Mutating a minibinder against a C_GCAxxG_C_C family protein

The target is a C_GCAxxG_C_C family protein from Eubacteriales.

Target sequence: MASMEMAYKMYLAGFSCGQIVATCCSEVCNFDEKIGRAALGGFGGGMHQGENCSAVIGAVVSLGLYCNHSEYNDQVAKEKIKEMTLEFTKRFKNEYGSLTCRELMTGDLHRCGGFIDFAEKTVKELVEADKAKP

Starting binder sequence: GPDGFLEFFLEYAETAEDKAQLILNFLNDHGDHLGLKDEDLEEVLSEIGDFDKAIAFFERQAKYFKNRYAKSYKNSKLLLRIAKKLKKEQEAQ

Predicted structure:
Amino acid sequence: MASMEMAYKMYLAGFSCGQIVATCCSEVCNFDEKIGRAALGGFGGGMHQGENCSAVIGAVVSLGLYCNHSEYNDQVAKEKIKEMTLEFTKRFKNEYGSLTCRELMTGDLHRCGGFIDFAEKTVKELVEADKAKP
Amino acid sequence: GPDGFLEFFLEYAETAEDKAQLILNFLNDHGDHLGLKDEDLEEVLSEIGDFDKAIAFFERQAKYFKNRYAKSYKNSKLLLRIAKKLKKEQEAQ
Repeated sequence: MASMEMAYKMYLAGFSCGQIVATCCSEVCNFDEKIGRAALGGFGGGMHQGENCSAVIGAVVSLGLYCNHSEYNDQVAKEKIKEMTLEFTKRFKNEYGSLTCRELMTGDLHRCGGFIDFAEKTVKELVEADKAKP
Repeated sequence: GPDGFLEFFLEYAETAEDKAQLILNFLNDHGDHLGLKDEDLEEVLSEIGDFDKAIAFFERQAKYFKNRYAKSYKNSKLLLRIAKKLKKEQEAQ
């Protein structure tokens, strides 16, 4: 699990929640953390429009890189990332009630303050469960 | 609090300057889409406690961003104005 001290230092340094999530997930999802961070640079503040939470996007990008739907006609990878994305977003919505930055940042929906920690933990759980399948 | 995410990180901050930096980063990330009013920013800035250090920090940030990054300059100047207002109100008590 990522240290919340590391997440704090990254946020203080100007990284978005999504960039932090991707960094925390890069080892378990087997990708270069700097490439993951750069890919997520535009998603801060819900793409600066209050849309999808960048922590959610960072998690989904990490799962996508783990599943690696990168070859033409790879139906297996396509179905895997679809299933993992649907499960991640289901769990996140169950915990926080929304996927959108605008809704998450207003009202009491985010009183735990742990979007980054929850997103990282959930990605790791889904990947470990996938790795355990025969 | 009105923003549990920022409150979460403010608990880790050890200095007024780090708290000021966190608030500036939050405003840069979310300020354009949340419709924040001065009262919302006053509430968050009051968590810094040391308004002299906050003012000095935002003055330095505004100078750094002037003619470099318009959004960060604008946000630094906004936070500076509100920090000065809070200091004046504190002195009037």

Every structure and binding outcome here is a computed prediction rather than a measurement.

The first variant is G4→Y + F8→P, in the binder's first helix. G4 grazes target H110 and G113, while F8 rests on target M4 and G113. The pair is predicted to be harmless but no improvement, so the starting design remains the incumbent. Y4 lies against target H110, and P8 only brushes target M4. The ring at position 8 may be dispensable, or the new tyrosine may offset its removal.

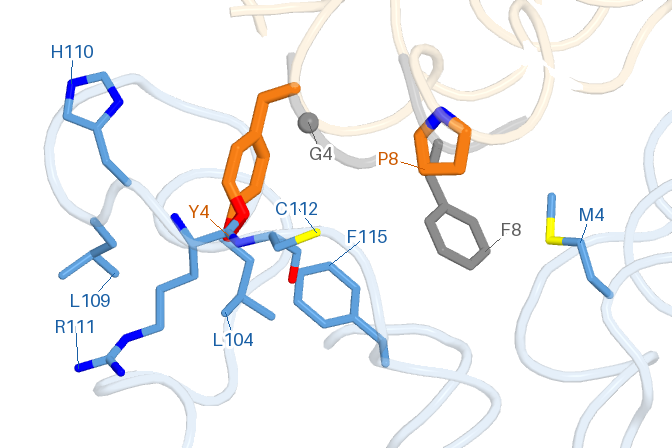
G4→Y + F8→P near target M4 and H110, with old side chains gray, new ones orange and target residues blue. Dashes in these pictures mark polar contacts in a single prediction; the text follows the consensus of the predictions, so the two can differ.

Next comes Y12→I + E14→V + D18→W + H30→M. Binder Y12 contacts target M4, E5 and Y8, E14 skims target Y8, and D18 and H30 meet target L12 and M105, respectively. The result is a large predicted loss. The binder can no longer be placed reliably on the target, so there are no contacts to show which of these more hydrophobic replacements is responsible.

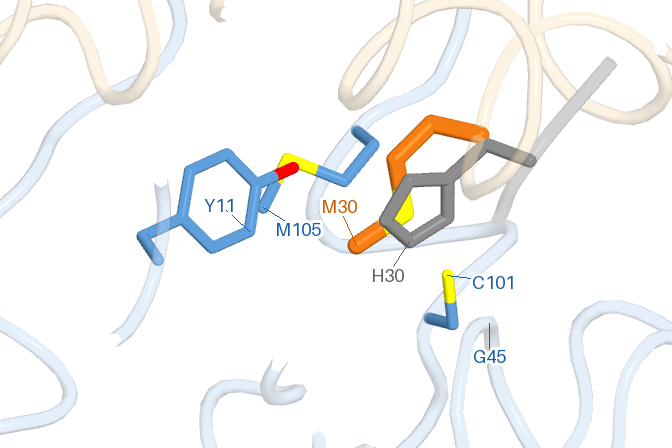
H30→M, with target Y11, G45, C101 and M105.

In N28→Q + H33→F, binder N28 has no stable contact, while the loop residue H33 sits against target G45, H48, Q49 and G50. This is a predicted gain, and the variant becomes the incumbent. F33 keeps those neighbors, reaches target C101 and R102, and hydrogen-bonds to the latter through its own backbone. Q28 merely grazes target H48. The larger, nonpolar ring probably fills this site better, although neither mutation is tested alone.

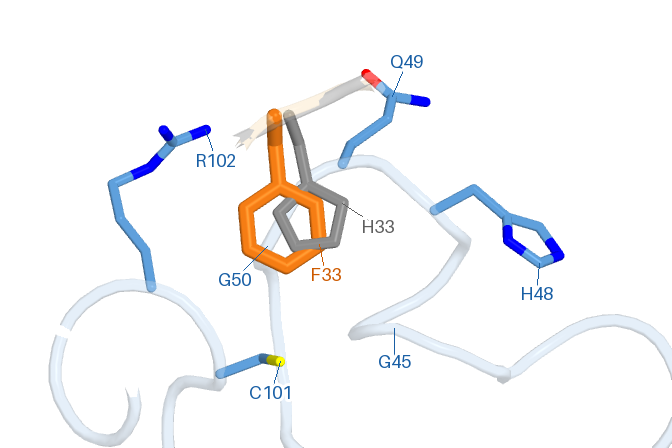
H33→F among target G45, H48, Q49, G50, C101 and R102.

G4→R + Y12→K + G35→N + I55→V follows. Binder G4 lightly touches target H110, R111 and G113, Y12 lies on target E5 and Y8, and G35 and I55 have no lasting contacts. The predicted effect is positive, and all four mutations are carried forward. The binder shifts, R4 forms a salt bridge with target D108, and K12 forms one with target E5 while still leaning on target Y8. N35 and V55 remain unengaged, which makes the two charge pairs the likeliest explanation.

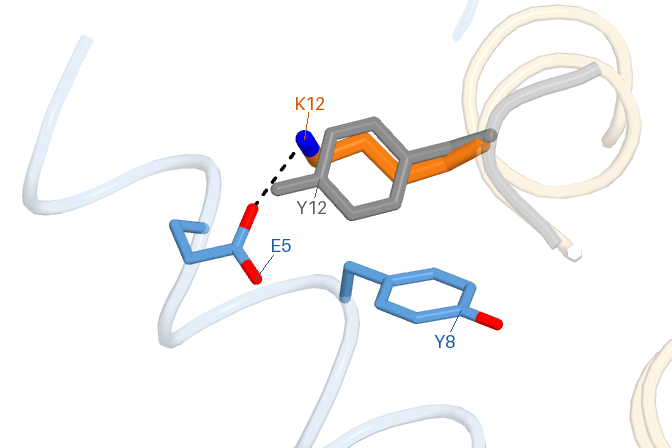
Y12→K beside target E5 and Y8.

E7→R + F26→V changes a binder glutamate that skims target C112 and a phenylalanine resting on target M105. It is predicted to be very harmful. R7 only brushes target H110, V26 meets target Y11 and C112 instead, and binder F5 leaves target M105 and F115. Valine is smaller and less suited to a helix, so it may unsettle the hydrophobic cluster around the target methionine.

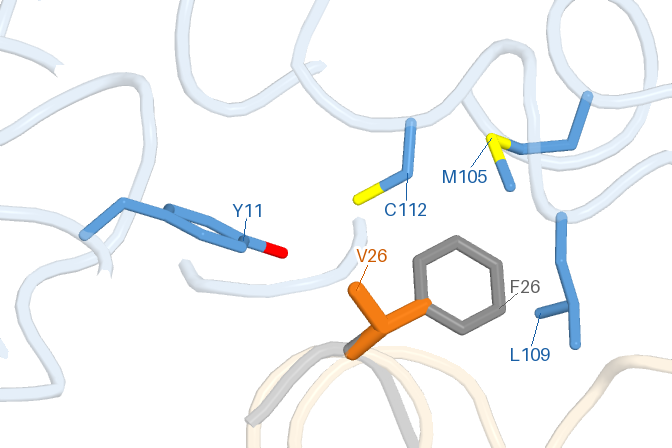
F26→V, with target Y11, M105, L109 and C112.

Consider F5→Y + Q21→R. Binder F5 nestles among target Y11, C17, M105 and F115, and Q21 lies along target L12. The predicted effect is neutral, and the incumbent stays. Y5 contacts target M105 and C112, making a backbone-to-backbone hydrogen bond with the latter, and R21 still covers target L12. Keeping a ring at one position and a long side chain at the other seems to preserve enough packing.

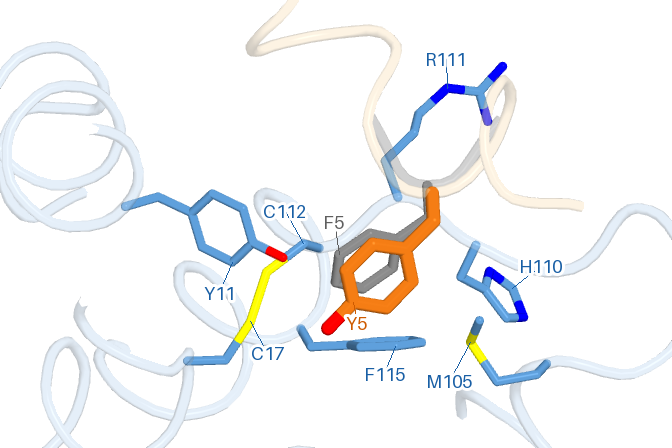
F5→Y among target Y11, C17, M105, C112 and F115.

In E7→L + F9→Y + A13→G + D18→E, binder F9 starts against target A7, Y8 and Y11. E7 grazes target C112, A13 touches target Y8, and D18 touches target L12. A large predicted loss follows. Y9 retains only target Y8, G13 hardly reaches it, and L7 has no steady partner. E18 adds a hydrogen bond to target Y8, but the salt bridge from binder K12 is gone. The extra hydroxyl may fit poorly in a nonpolar site, and glycine may loosen the loop.

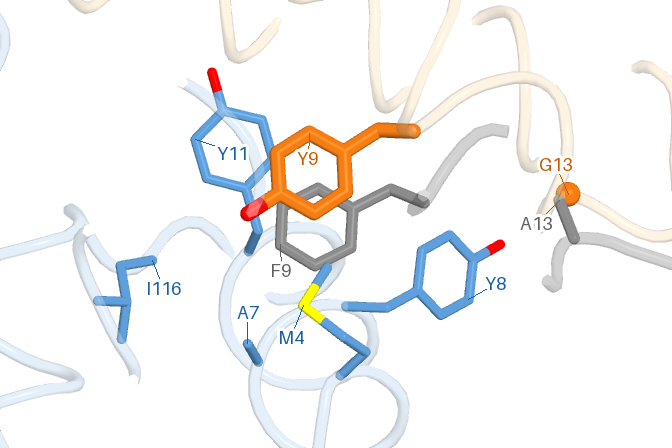
F9→Y + A13→G near target A7, Y8 and Y11.

L6→T + F26→Y puts hydroxyl groups on binder positions that contact target Y11 and M105, respectively. The predicted effect is negative. T6 just brushes target H110, while Y26 hydrogen-bonds to target H110 and the backbone of target L109, and through its own backbone to target Y11. Binder F5 loses target C17, M105 and F115. The new hydrogen bonds apparently do not repay the lost hydrophobic packing.

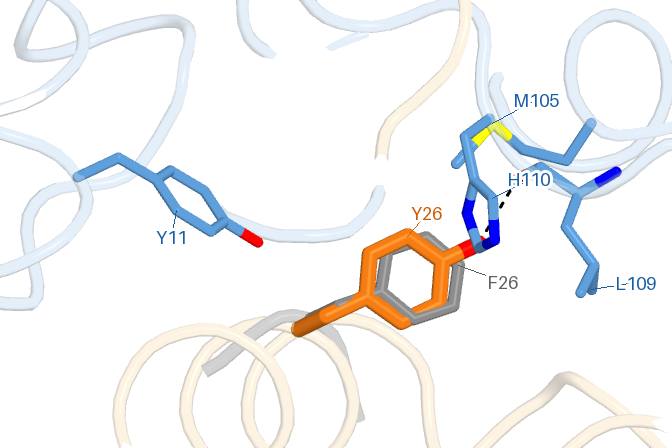
F26→Y, with target Y11, M105, L109 and H110.

A13→L + D32→W enlarges two binder loop residues, of which A13 sits on target Y8 and D32 skims target H48. Together they are predicted to be strongly harmful. L13 makes only glancing contact with target Y8 and L12, as W32 does with target H48, and binder F5 again parts from target C17, M105 and F115. The added bulk may displace the binder without finding a pocket to fill.

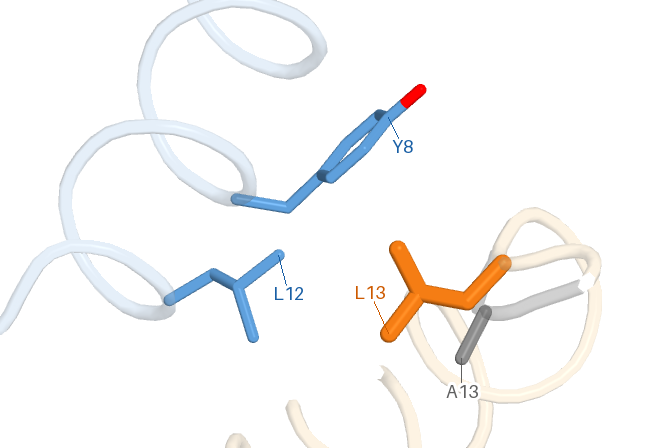
A13→L beside target Y8 and L12.

With D18→F + F33→E, the binder trades an acid on target L12 for a ring, and a ring spanning target G45, H48, Q49, G50, C101 and R102 for an acid. The predicted loss is large. F18 finds no additional partner, and E33 gives up target H48, C101 and R102. Glutamate probably lacks the broad, flat surface this site favors, and its charge is costly to shield from water, though F18 may share the blame.

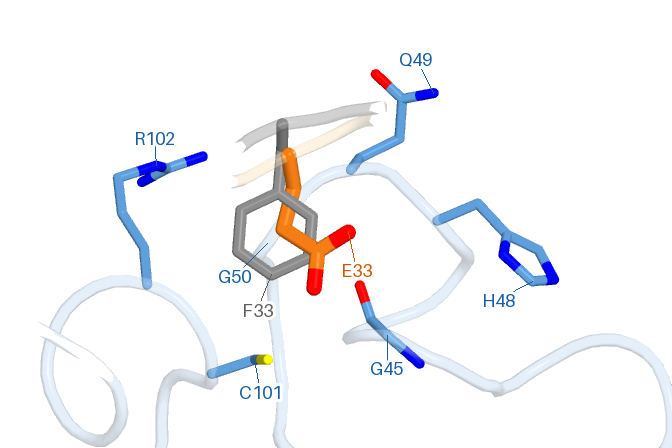
F33→E among target G45, H48, Q49, G50, C101 and R102.

Now take R4→L + F26→M + H30→Q + D32→E. Binder R4 pairs with target D108, F26 and H30 both lean on target M105, H30 also meets target G45, and D32 grazes target H48. The predicted effect is strongly negative. E32 settles against target H48, but L4 has no stable contact, and M26 and Q30 touch the target only lightly. Removing a salt bridge along with two rings around target M105 plausibly accounts for the result.

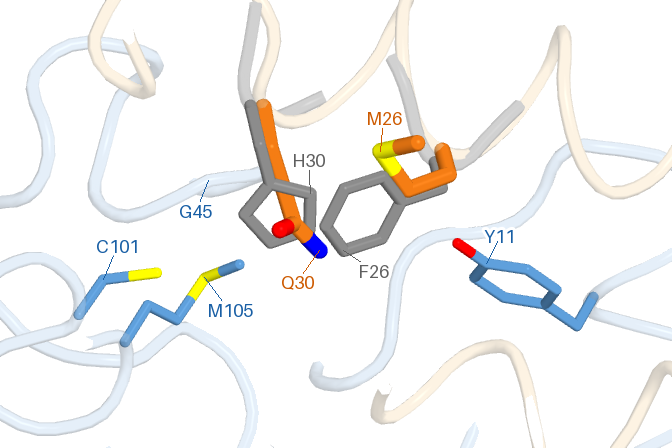
H30→Q + F26→M, with target Y11, G45, C101 and M105.

K12→Q + F26→D alters the binder lysine that engages target E5 and Y8 and the ring on target M105. This variant is predicted to be harmful. Q12 keeps target Y8 but, being neutral, cannot form the salt bridge. D26 turns to target Y11 and hydrogen-bonds with it, while binder F5 slips off target M105 and F115. Both the missing charge pair and the thinner packing could contribute.

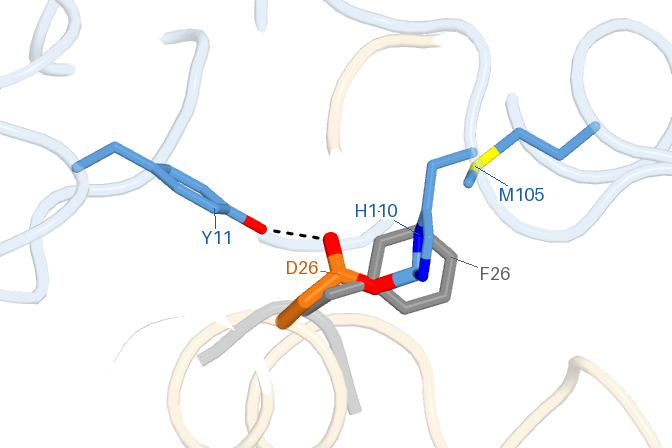
F26→D near target Y11, M105 and H110.

In R4→Q + L34→K, binder R4 begins in its salt bridge with target D108, and L34 just reaches target M105. The outcome is a predicted loss. Q4 only skims target R111, while K34 hydrogen-bonds to the backbone of target M105. That bond seems a poor substitute for the charge pair.

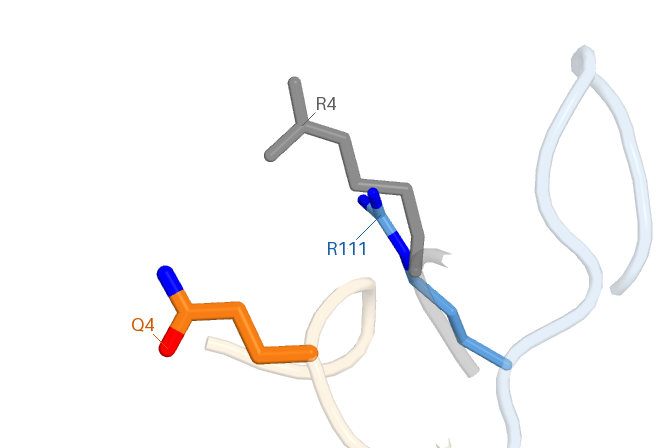
R4→Q near target R111, with the old binder overlaid on the new pose.

F9→M + Q21→V replaces the binder ring on target A7, Y8 and Y11 and the glutamine on target L12. It is predicted to be very harmful. V21 keeps its partner, but M9 no longer reaches target Y11, and binder F5 loses target M105 and F115. A flexible methionine may brace the two target tyrosines less well than a rigid ring, and valine may also weaken the binder's second helix.

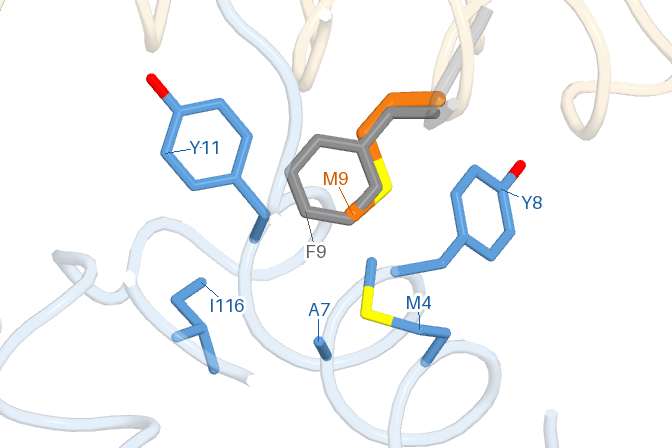
F9→M, with target M4, A7, Y8, Y11 and I116.

R4→W + F33→Q changes the binder arginine paired with target D108 and the ring lodged between the target's H48 loop and its C101 and R102. The pair brings a large predicted loss. W4 lies on target R111 and C112, with no salt bridge. Q33 hydrogen-bonds to the backbone of target H48 but packs against only target Q49 and G50, and binder D29 loses its bond to target H48. As with glutamate, a polar chain at position 33 appears to cover too little of the site.

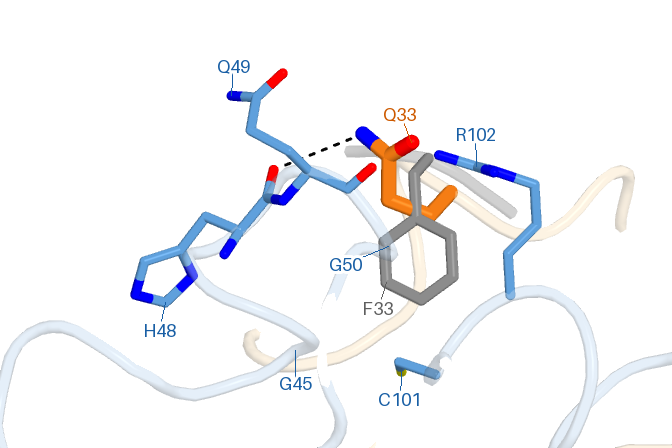
F33→Q among target G45, H48, Q49, G50, C101 and R102.

In F8→D + D32→S, binder F8 rests on target M4 and C112, and D32 brushes target H48. The mutations are predicted to be helpful, making this the new incumbent. D8 still contacts target M4, S32 hydrogen-bonds to the backbone of target H48, and binder F5 adds target C112. Binder E7 gains a salt bridge with target R111, although binder R4 also comes near that like charge. The small serine may suit the target loop, and removing the ring may let the first helix settle differently, but their effects cannot be separated.

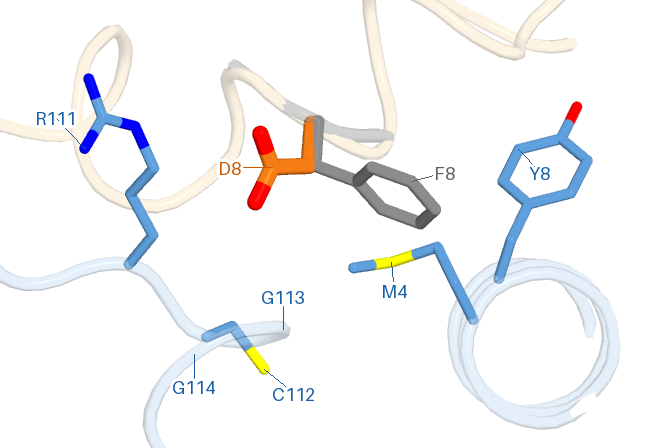
F8→D near target M4, Y8, R111 and C112.

That variant is the best overall, with a confidently modelled interface and a large predicted gain over the start. It carries G4→R + F8→D + Y12→K + N28→Q + D32→S + H33→F + G35→N + I55→V.

Final binder sequence: GPDRFLEDFLEKAETAEDKAQLILNFLQDHGSFLNLKDEDLEEVLSEIGDFDKAVAFFERQAKYFKNRYAKSYKNSKLLLRIAKKLKKEQEAQ

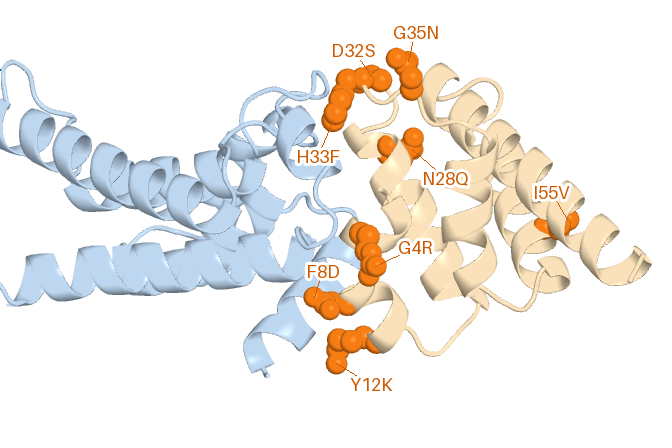
The final complex, with the target pale blue, the binder pale orange and side chains that differ from the start as orange spheres.

The predictions favor a hydrophobic center built on four binder phenylalanines, though every lesson comes from mutations made in groups. F5 and F26 gather around target M105 and Y11, F9 covers target A7, Y8 and Y11, and F33 links the target's H48 loop to its C101 and R102. Binder H30 and L34 add to the packing on target M105, while L22 and N25 hold target Y11 and L12.

At the edges, the predictions favor matched polar groups: lysine at binder position 12 for target E5, glutamate at 7 for target R111, and a small hydrogen-bonding residue at 32 for the backbone of target H48. Arginine also appears preferred at 4, although its salt bridge with target D108 is not seen in the final model. Position 8 needs no ring, and tyrosine seems tolerated at 5. The changes to avoid are those that accompany predicted losses: replacing F9 or F26, even with tyrosine, putting a flexible polar chain at 33, removing the positive charges at 4 and 12, and adding bulk to the loops at 13 and 32.